User: The target is a bacterial ImmA/IrrE family metallo-endopeptidase: MLYERLESLEKSTDFGLNKRPLGYGDFKRICKKYQIFVQEKPLLSELKGIFTWYGENPYICISSRLPERERTFIAFCELGHFFLHDRSNHFFTKMQDKWQLGEMEYHTRVFAQLAIVPTPDLIEIFNKRREARKPMNFRYLSELTELYHTTFQIMDSRLRIFYDYIFTRPDVLGHKESLLA

The starting binder is a nanobody: QVQLQQSGGGLVQAGGSLRLSCAASGRTFDIREMGWFRQAPGKEREFVGGINRRTGFITYADSVRGRFTISRDDAKATVYLQMNSLKPEDTAVYYCATLLVLQSGGDTEVTMIWGQGTQVTVSS

Predicted structure:
Amino acid sequence: MLYERLESLEKSTDFGLNKRPLGYGDFKRICKKYQIFVQEKPLLSELKGIFTWYGENPYICISSRLPERERTFIAFCELGHFFLHDRSNHFFTKMQDKWQLGEMEYHTRVFAQLAIVPTPDLIEIFNKRREARKPMNFRYLSELTELYHTTFQIMDSRLRIFYDYIFTRPDVLGHKESLLA
Amino acid sequence: QVQLQQSGGGLVQAGGSLRLSCAASGRTFDIREMGWFRQAPGKEREFVGGINRRTGFITYADSVRGRFTISRDDAKATVYLQMNSLKPEDTAVYYCATLLVLQSGGDTEVTMIWGQGTQVTVSS
């Protein structure tokens, strides 16, 4: 369900979801294209971001108190609400399914992770490391967090999603002679 | 699974030394690398250094090279971070982490497990 919706978004939009790494500048460009009002404000410490509808107009507010890399992640989470949760679901879910809020936040975290670190990039990274016989290590992962302008926590979460993806698609990593070695 | 227990840390004056410990328990034979990270208030968590379990190869972040030393005690499944010539900018919460590799044959699945963190404060 979620991944089918994300694949549909990849095909139906042109801003590069899961095709190239997206950053805060891309977030602002996408919001301008879709006429989403964006504000950065010092929100209360427990509040990182807001997505809502003001009449017909979508609105995102991002806490200016967040570290830069976390701010980018939260920004794409809020943008995920716009693409994944339409207005009729918003009204329906608000009154009857309080426990579904956790699922909606999970969906937006997956959306944000795909935006920041695309699946094709990870395929290339793992294939190149395997071909060079260079294992993943903390130093290389640190270099990846710099390259993608993200955090170790986000990268760890992204890798778990990636492994779920390739586990069911054994041909994605090119030459798979040693899956079980 | 794997659990990490950290010890050490505390308050020390600039120029002083501290030693951090990280003991791994559980299915430790899957651990490929053990490492140290740190996070200062308002900043991103950064790599400090790590040791490959199979080869013993050690890497350090440039900011700590020559001042910090990683060592291990394989009998206790424990890794140490010896921190010398400490500076106020070394003040942070220090995290131990393990890098697990499952379904070998080229790092087909890579997972991180984090310790609880320990505060290191270096006063000027």

Where do they meet?

Model: At a largely helical site with adjoining loops. Target F138 is surrounded by binder E33 in CDR1, framework F37 and F47, and A97, L99 and M112 in CDR3. Binder E109 and V110, also in CDR3, reach target Y163. Numbering runs sequentially along each chain, without an antibody scheme. All structures and binding changes here are computed, and none is confirmed by measurement.

User: Is T59→G + S104→G likely to reinforce the interaction?

Model: No, it is likely to undermine it badly. Binder T59 in CDR2 only grazes target R139, and S104 in CDR3 has no stable contact, yet the mutant has no reliable pose. The contacts don't explain this, though the glycines may loosen the binder. The starting design remains the current lead.

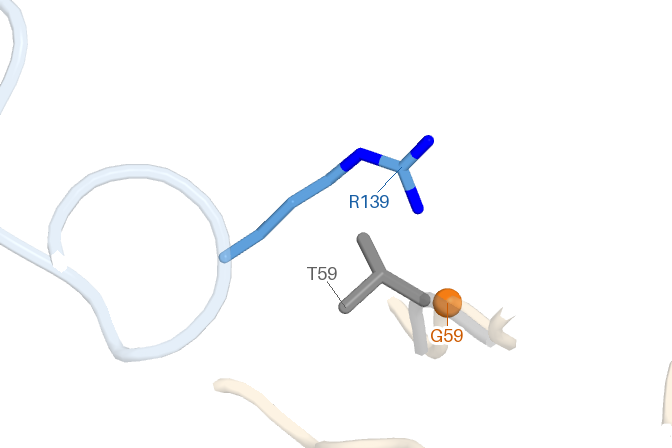
T59→G near target R139, with the mutant overlaid on the earlier pose, the old side chain gray, the new residue orange and the target blue. These views use one predicted model apiece and draw its polar contacts as dashes; some don't hold up in repeat predictions, and the text doesn't count them.

User: Is predicted binding impaired by R32→K + E33→D?

Model: Yes, severely. In the current lead, binder R32 brushes target P135, while E33 lies against N137 and F138 and hydrogen-bonds to the F138 backbone. Both charges are preserved, but no convincing pose emerges. Side-chain shape may matter, though neither mutation can be singled out.

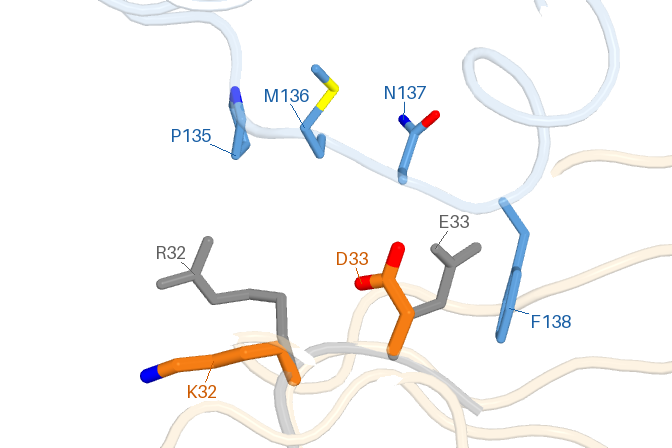
R32→K + E33→D overlaid on the earlier pose, beside target P135, M136, N137 and F138.

User: Does E109→F + V110→Y compromise modelled recognition of the target?

Model: No, modelled recognition improves greatly, and this becomes the current lead. Binder 109 still rests on target Y163, and 110 keeps its M136 contact and backbone hydrogen bond to Y163. Aromatic rings plausibly cover this nonpolar surface better than a charged glutamate and a small valine, outweighing the loss of binder M112's backbone bond to target R160. The credit belongs to the pair.

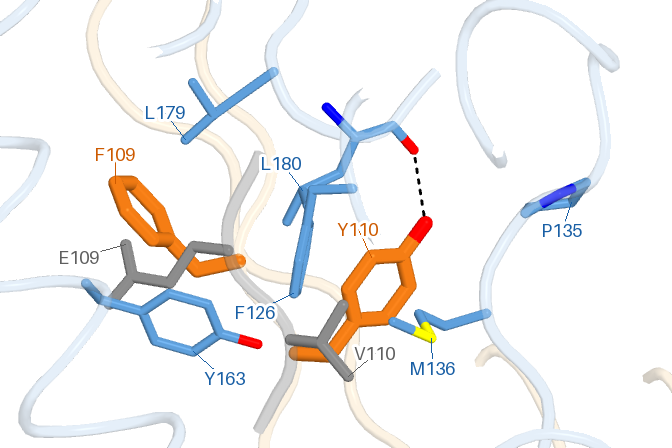
E109→F + V110→Y among target residues including F126, M136 and Y163.

User: Is the predicted effect of M112→I on affinity positive, negative or null?

Model: Essentially null in the prediction, so M112 stays. The methionine touches target F138, L141, F152 and D156. The shorter, branched isoleucine gives up L141 and F152 but adds a backbone hydrogen bond to D156, which may compensate.

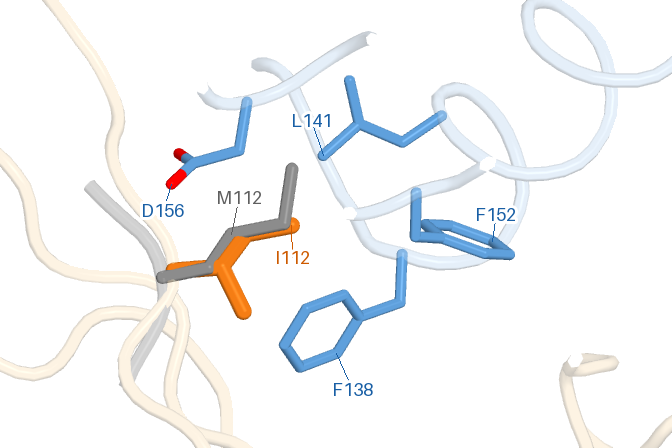
M112→I with target F138, L141, F152 and D156.

User: What is the expected binding outcome of G35→N?

Model: Probably much weaker binding. Binder G35 in CDR1 sits just within reach of target F138, and with asparagine the nanobody cannot be placed reliably. Glycine's lack of a side chain may leave room that the target's ring needs.

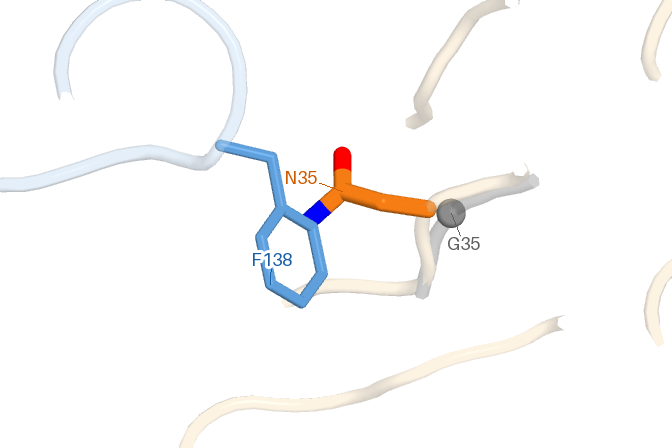
G35→N overlaid on the earlier pose, next to target F138.

User: Is the interaction likely to be reinforced by E33→K?

Model: No, it is likely to be heavily undermined. Binder E33 accepts a hydrogen bond from the backbone of target F138. Lysine reverses the charge and cannot accept that bond, which may be why no dependable pose is found.

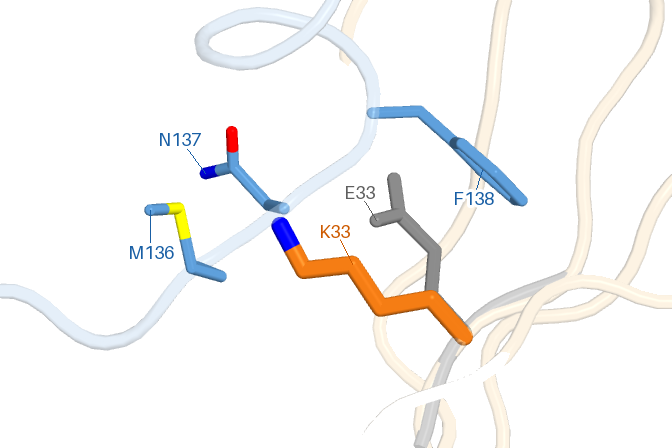
E33→K overlaid on the earlier pose, with target M136, N137 and F138.

User: Is G35→D + F109→I predicted to impair binding?

Model: Yes, the predicted loss is large. Binder G35 borders target F138 and F109 leans on Y163, whereas the mutant has no trustworthy pose. Crowding at 35 would fit the asparagine result, but removing the ring at 109 may contribute.

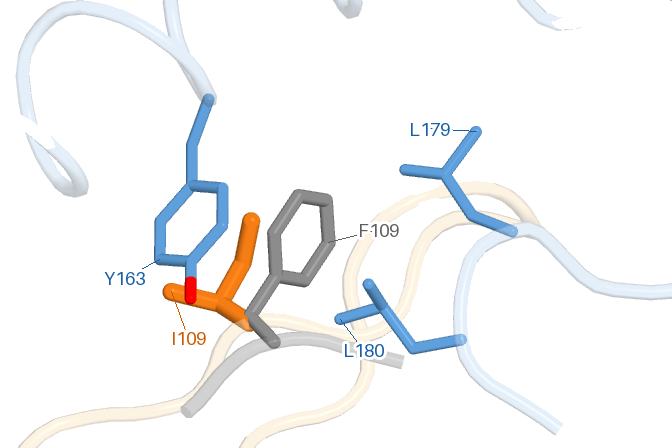
F109→I overlaid on the earlier pose, with target Y163, L179 and L180.

User: Is recognition expected to be compromised by G35→L + T59→M?

Model: Yes, it is expected to suffer greatly. In the current lead, binder T59 contacts target R139 and G35 skims F138; the mutant finds no clear placement. Polar, acidic and now nonpolar residues at 35 all accompany large losses, suggesting a lack of space, although only asparagine is tested alone.

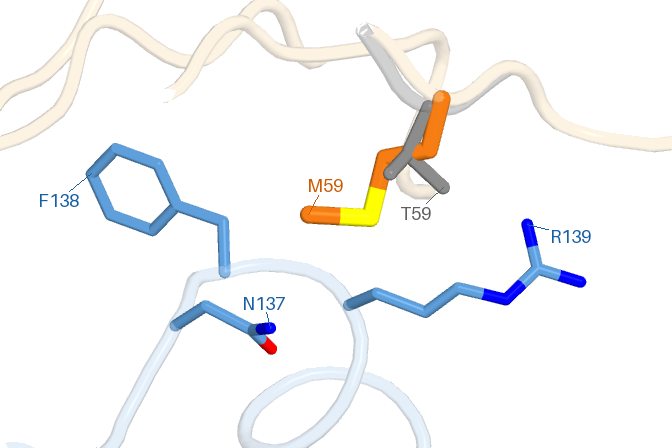
T59→M overlaid on the earlier pose, with target N137, F138 and R139.

User: Is the computed effect of E33→D alone positive, negative or null?

Model: Negative: computed affinity falls, so E33 stays. Aspartate keeps the contacts with target N137 and F138, including the backbone hydrogen bond, and the binder even gains contacts elsewhere. The contacts therefore don't explain the loss; perhaps the shorter side chain makes the bond with poorer geometry.

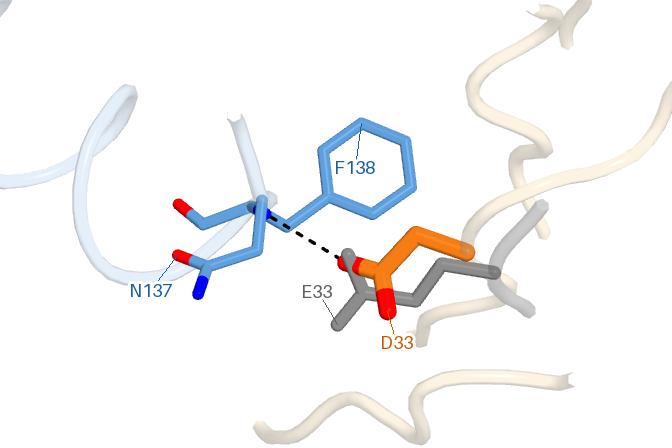
E33→D beside target N137 and F138.

User: What binding outcome is expected from M112→S?

Model: Probably unchanged binding, and the current lead stands. Serine keeps target F138 but loses L141 and F152, while hydrogen-bonding to D156 and, through its backbone, to R160. Binder E44 also loses its bond to the target R69 backbone. The new polar contacts may offset the lost packing.

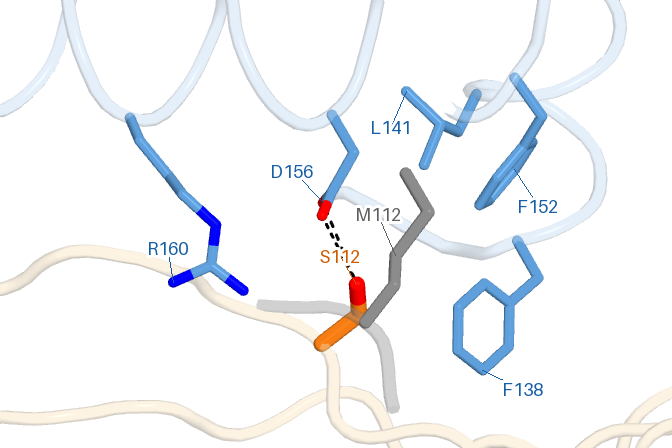
M112→S with target F138, L141, F152, D156 and R160.

User: Is S104→R likely to strengthen the interaction?

Model: Yes, it is likely strengthened, and this is now the current lead. Where serine has no lasting partner, the long arginine reaches target F167, and binder D107 gains a salt bridge to target K176. Either contact could account for the gain.

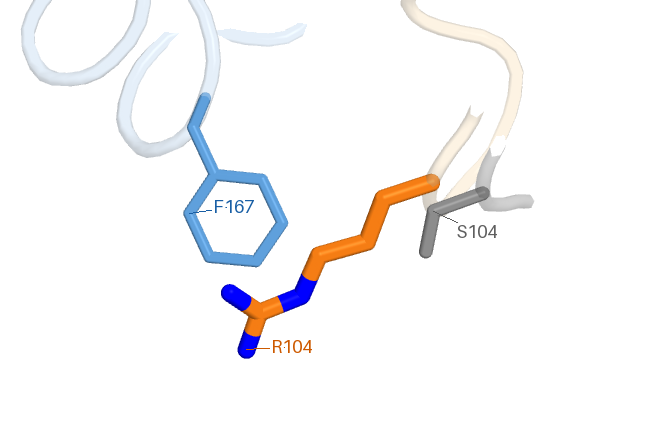
S104→R with target F167.

User: Is modelled binding impaired by T111→F?

Model: Not at all; it is predicted to be enhanced, and F111 is carried forward. This CDR3 position trades a hydrogen bond to target R160 for packing against R160 and Y163. A phenyl ring plausibly suits both arginine's flat end and the neighbouring tyrosine. Binder Y110 also gains a hydrogen bond to the target M136 backbone, while binder F47 loses touch with S142.

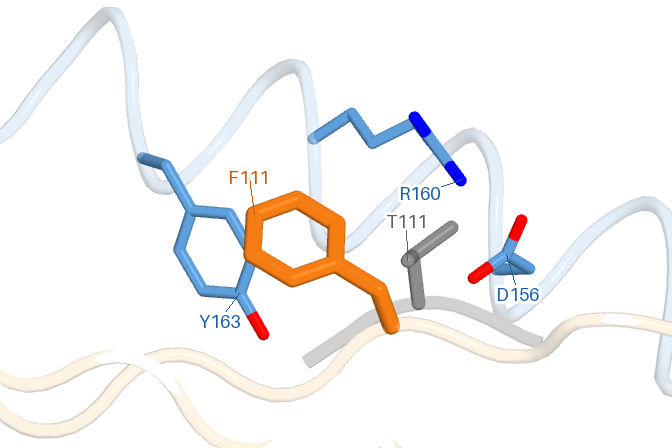
T111→F with target D156, R160 and Y163.

User: Does F29→S + M112→I compromise predicted recognition?

Model: No, predicted recognition is about the same, and neither mutation is kept. Binder 29 in CDR1 makes no persistent contact as either residue. Isoleucine at 112 again retains target F138 and D156 while releasing L141 and F152.

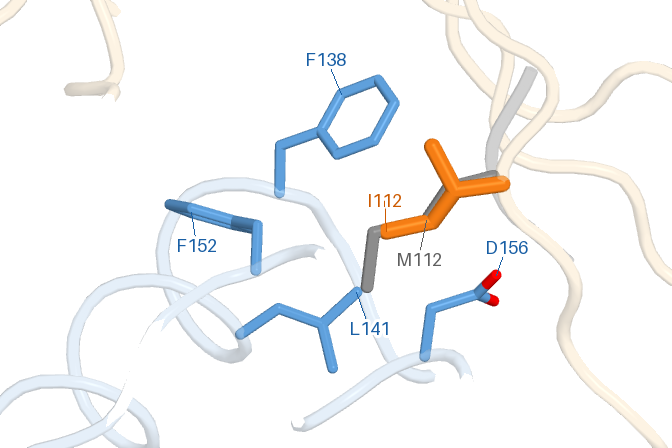
M112→I amid target F138, L141, F152 and D156.

User: Which way, if any, does L99→K + Y110→P move predicted affinity?

Model: The predicted effect is negative. Binder L99 contacts target N137, F138 and L141, whereas lysine meets M136 and F138, bringing a charge to nonpolar surroundings. Proline at 110 keeps target F126 but loses the M136 contact and the hydrogen bonds to M136 and Y163, consistent with having neither a hydroxyl nor a backbone NH. Binder D107's salt bridge also goes. Either mutation could be responsible.

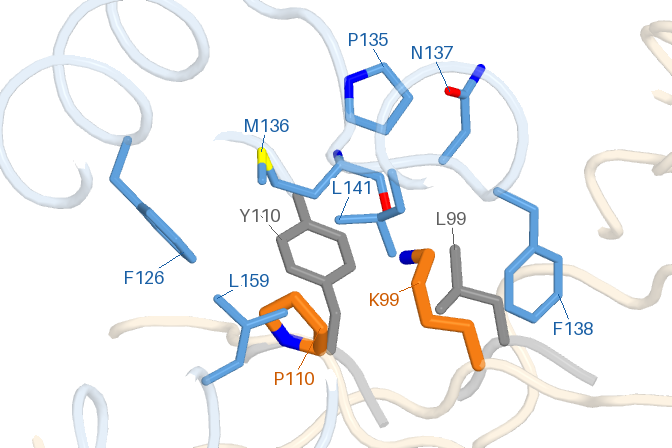
L99→K + Y110→P with target residues including F126, M136, F138 and L141.

User: What is the expected outcome of L99→S + F109→Y?

Model: Probably diminished binding. The small serine retains only target F138, and tyrosine at 109 keeps Y163 but loses I166. Binder A97 and Y110 shed contacts too. Thinner nonpolar packing may outweigh binder E44's new contacts with target P67, E68 and R69, but the mutations' shares are unknown.

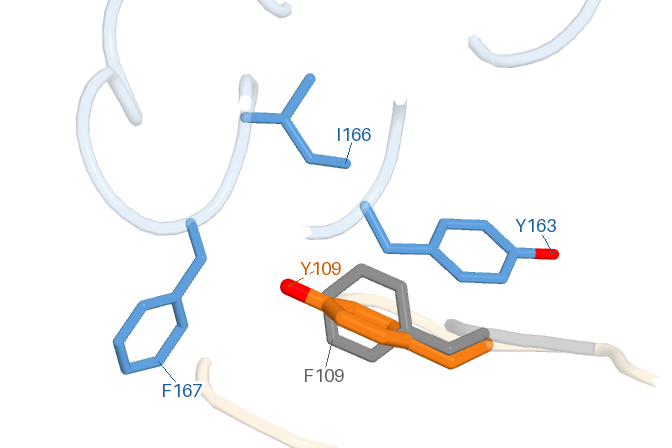
F109→Y with target Y163, I166 and F167.

User: Is the interaction likely to be reinforced by F109→D + Y110→I?

Model: No, it is likely to be sharply weakened. Both new residues touch target Y163, but binder 109 loses I166, and 110 loses F126 and its hydrogen bonds to M136 and Y163. Binder F111 also parts from Y163. A new salt bridge from binder R104 to target D164 apparently cannot replace this aromatic cluster.

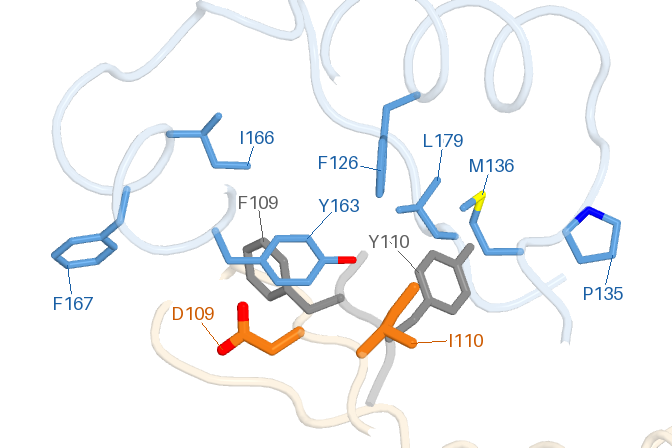
F109→D + Y110→I with target residues including F126, M136, Y163 and I166.

User: Is binding expected to be impaired by E33→I + G35→M?

Model: Yes, a large loss is expected. The nanobody adopts a different pose in which both positions leave target F138: binder I33 meets F167 and P170, and M35 meets P170 and L173. Removing the hydrogen bond while filling the space at 35 may make the original fit untenable.

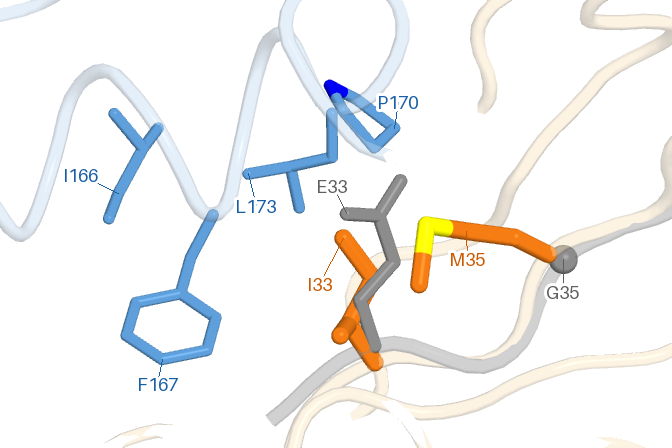
E33→I + G35→M with the old binder overlaid on the new pose, near target I166, F167, P170 and L173.

User: Does R32→Y + L102→I compromise computed recognition?

Model: No, computed recognition improves, making this the current lead. Binder R32 has no consistent contact in the preceding lead, whereas tyrosine settles against target P135, N137 and L180. Binder 102 in CDR3 has no stable partner either way, so tyrosine is the likelier contributor, though it is not tested alone. Binder T59 and R104 lose their contacts with target R139 and F167, respectively.

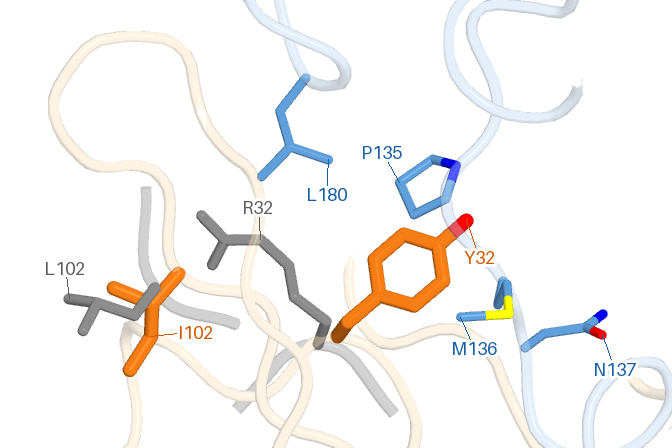
R32→Y + L102→I with target P135, M136, N137 and L180.

User: Which design is best overall?

Model: The one carrying R32→Y + L102→I + S104→R + E109→F + V110→Y + T111→F. It has a confidently modelled interface and is predicted to bind far better than the start.

Its sequence is: QVQLQQSGGGLVQAGGSLRLSCAASGRTFDIYEMGWFRQAPGKEREFVGGINRRTGFITYADSVRGRFTISRDDAKATVYLQMNSLKPEDTAVYYCATLLVIQRGGDTFYFMIWGQGTQVTVSS

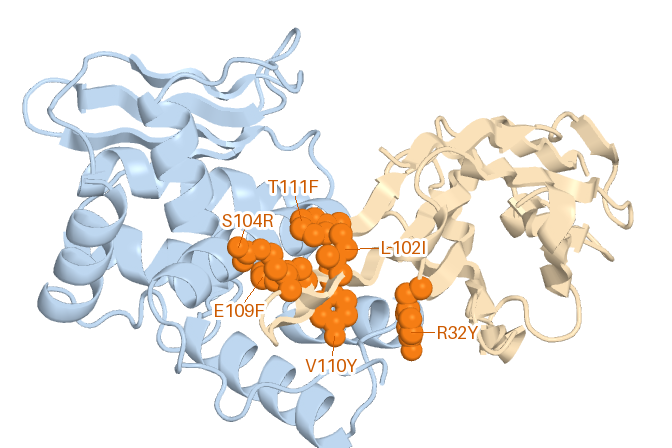
The whole final complex, with the target pale blue, the binder pale orange and side chains that differ from the start as orange spheres.

User: What does this target want from a binder?

Model: The predictions favor a nonpolar cradle for target F138, built from binder F37, F47, A97, L99 and M112, with glycine at 35 and glutamate at 33 bonding to the F138 backbone. Position 112 is tolerant, accepting isoleucine or serine.

They also favor aromatic residues at binder 109 to 111, covering target Y163 and nearby F126, M136, R160 and I166. At the edges, they prefer arginine at binder 104, although its F167 contact does not persist, and tyrosine at 32, tested together with isoleucine at 102.

They argue against adding a side chain at binder 35, or shortening or reversing the charge of E33. On the evidence of paired mutations only, they also disfavor charged or small polar residues at 99, removing the rings at 109 and 110, and glycines at 59 and 104.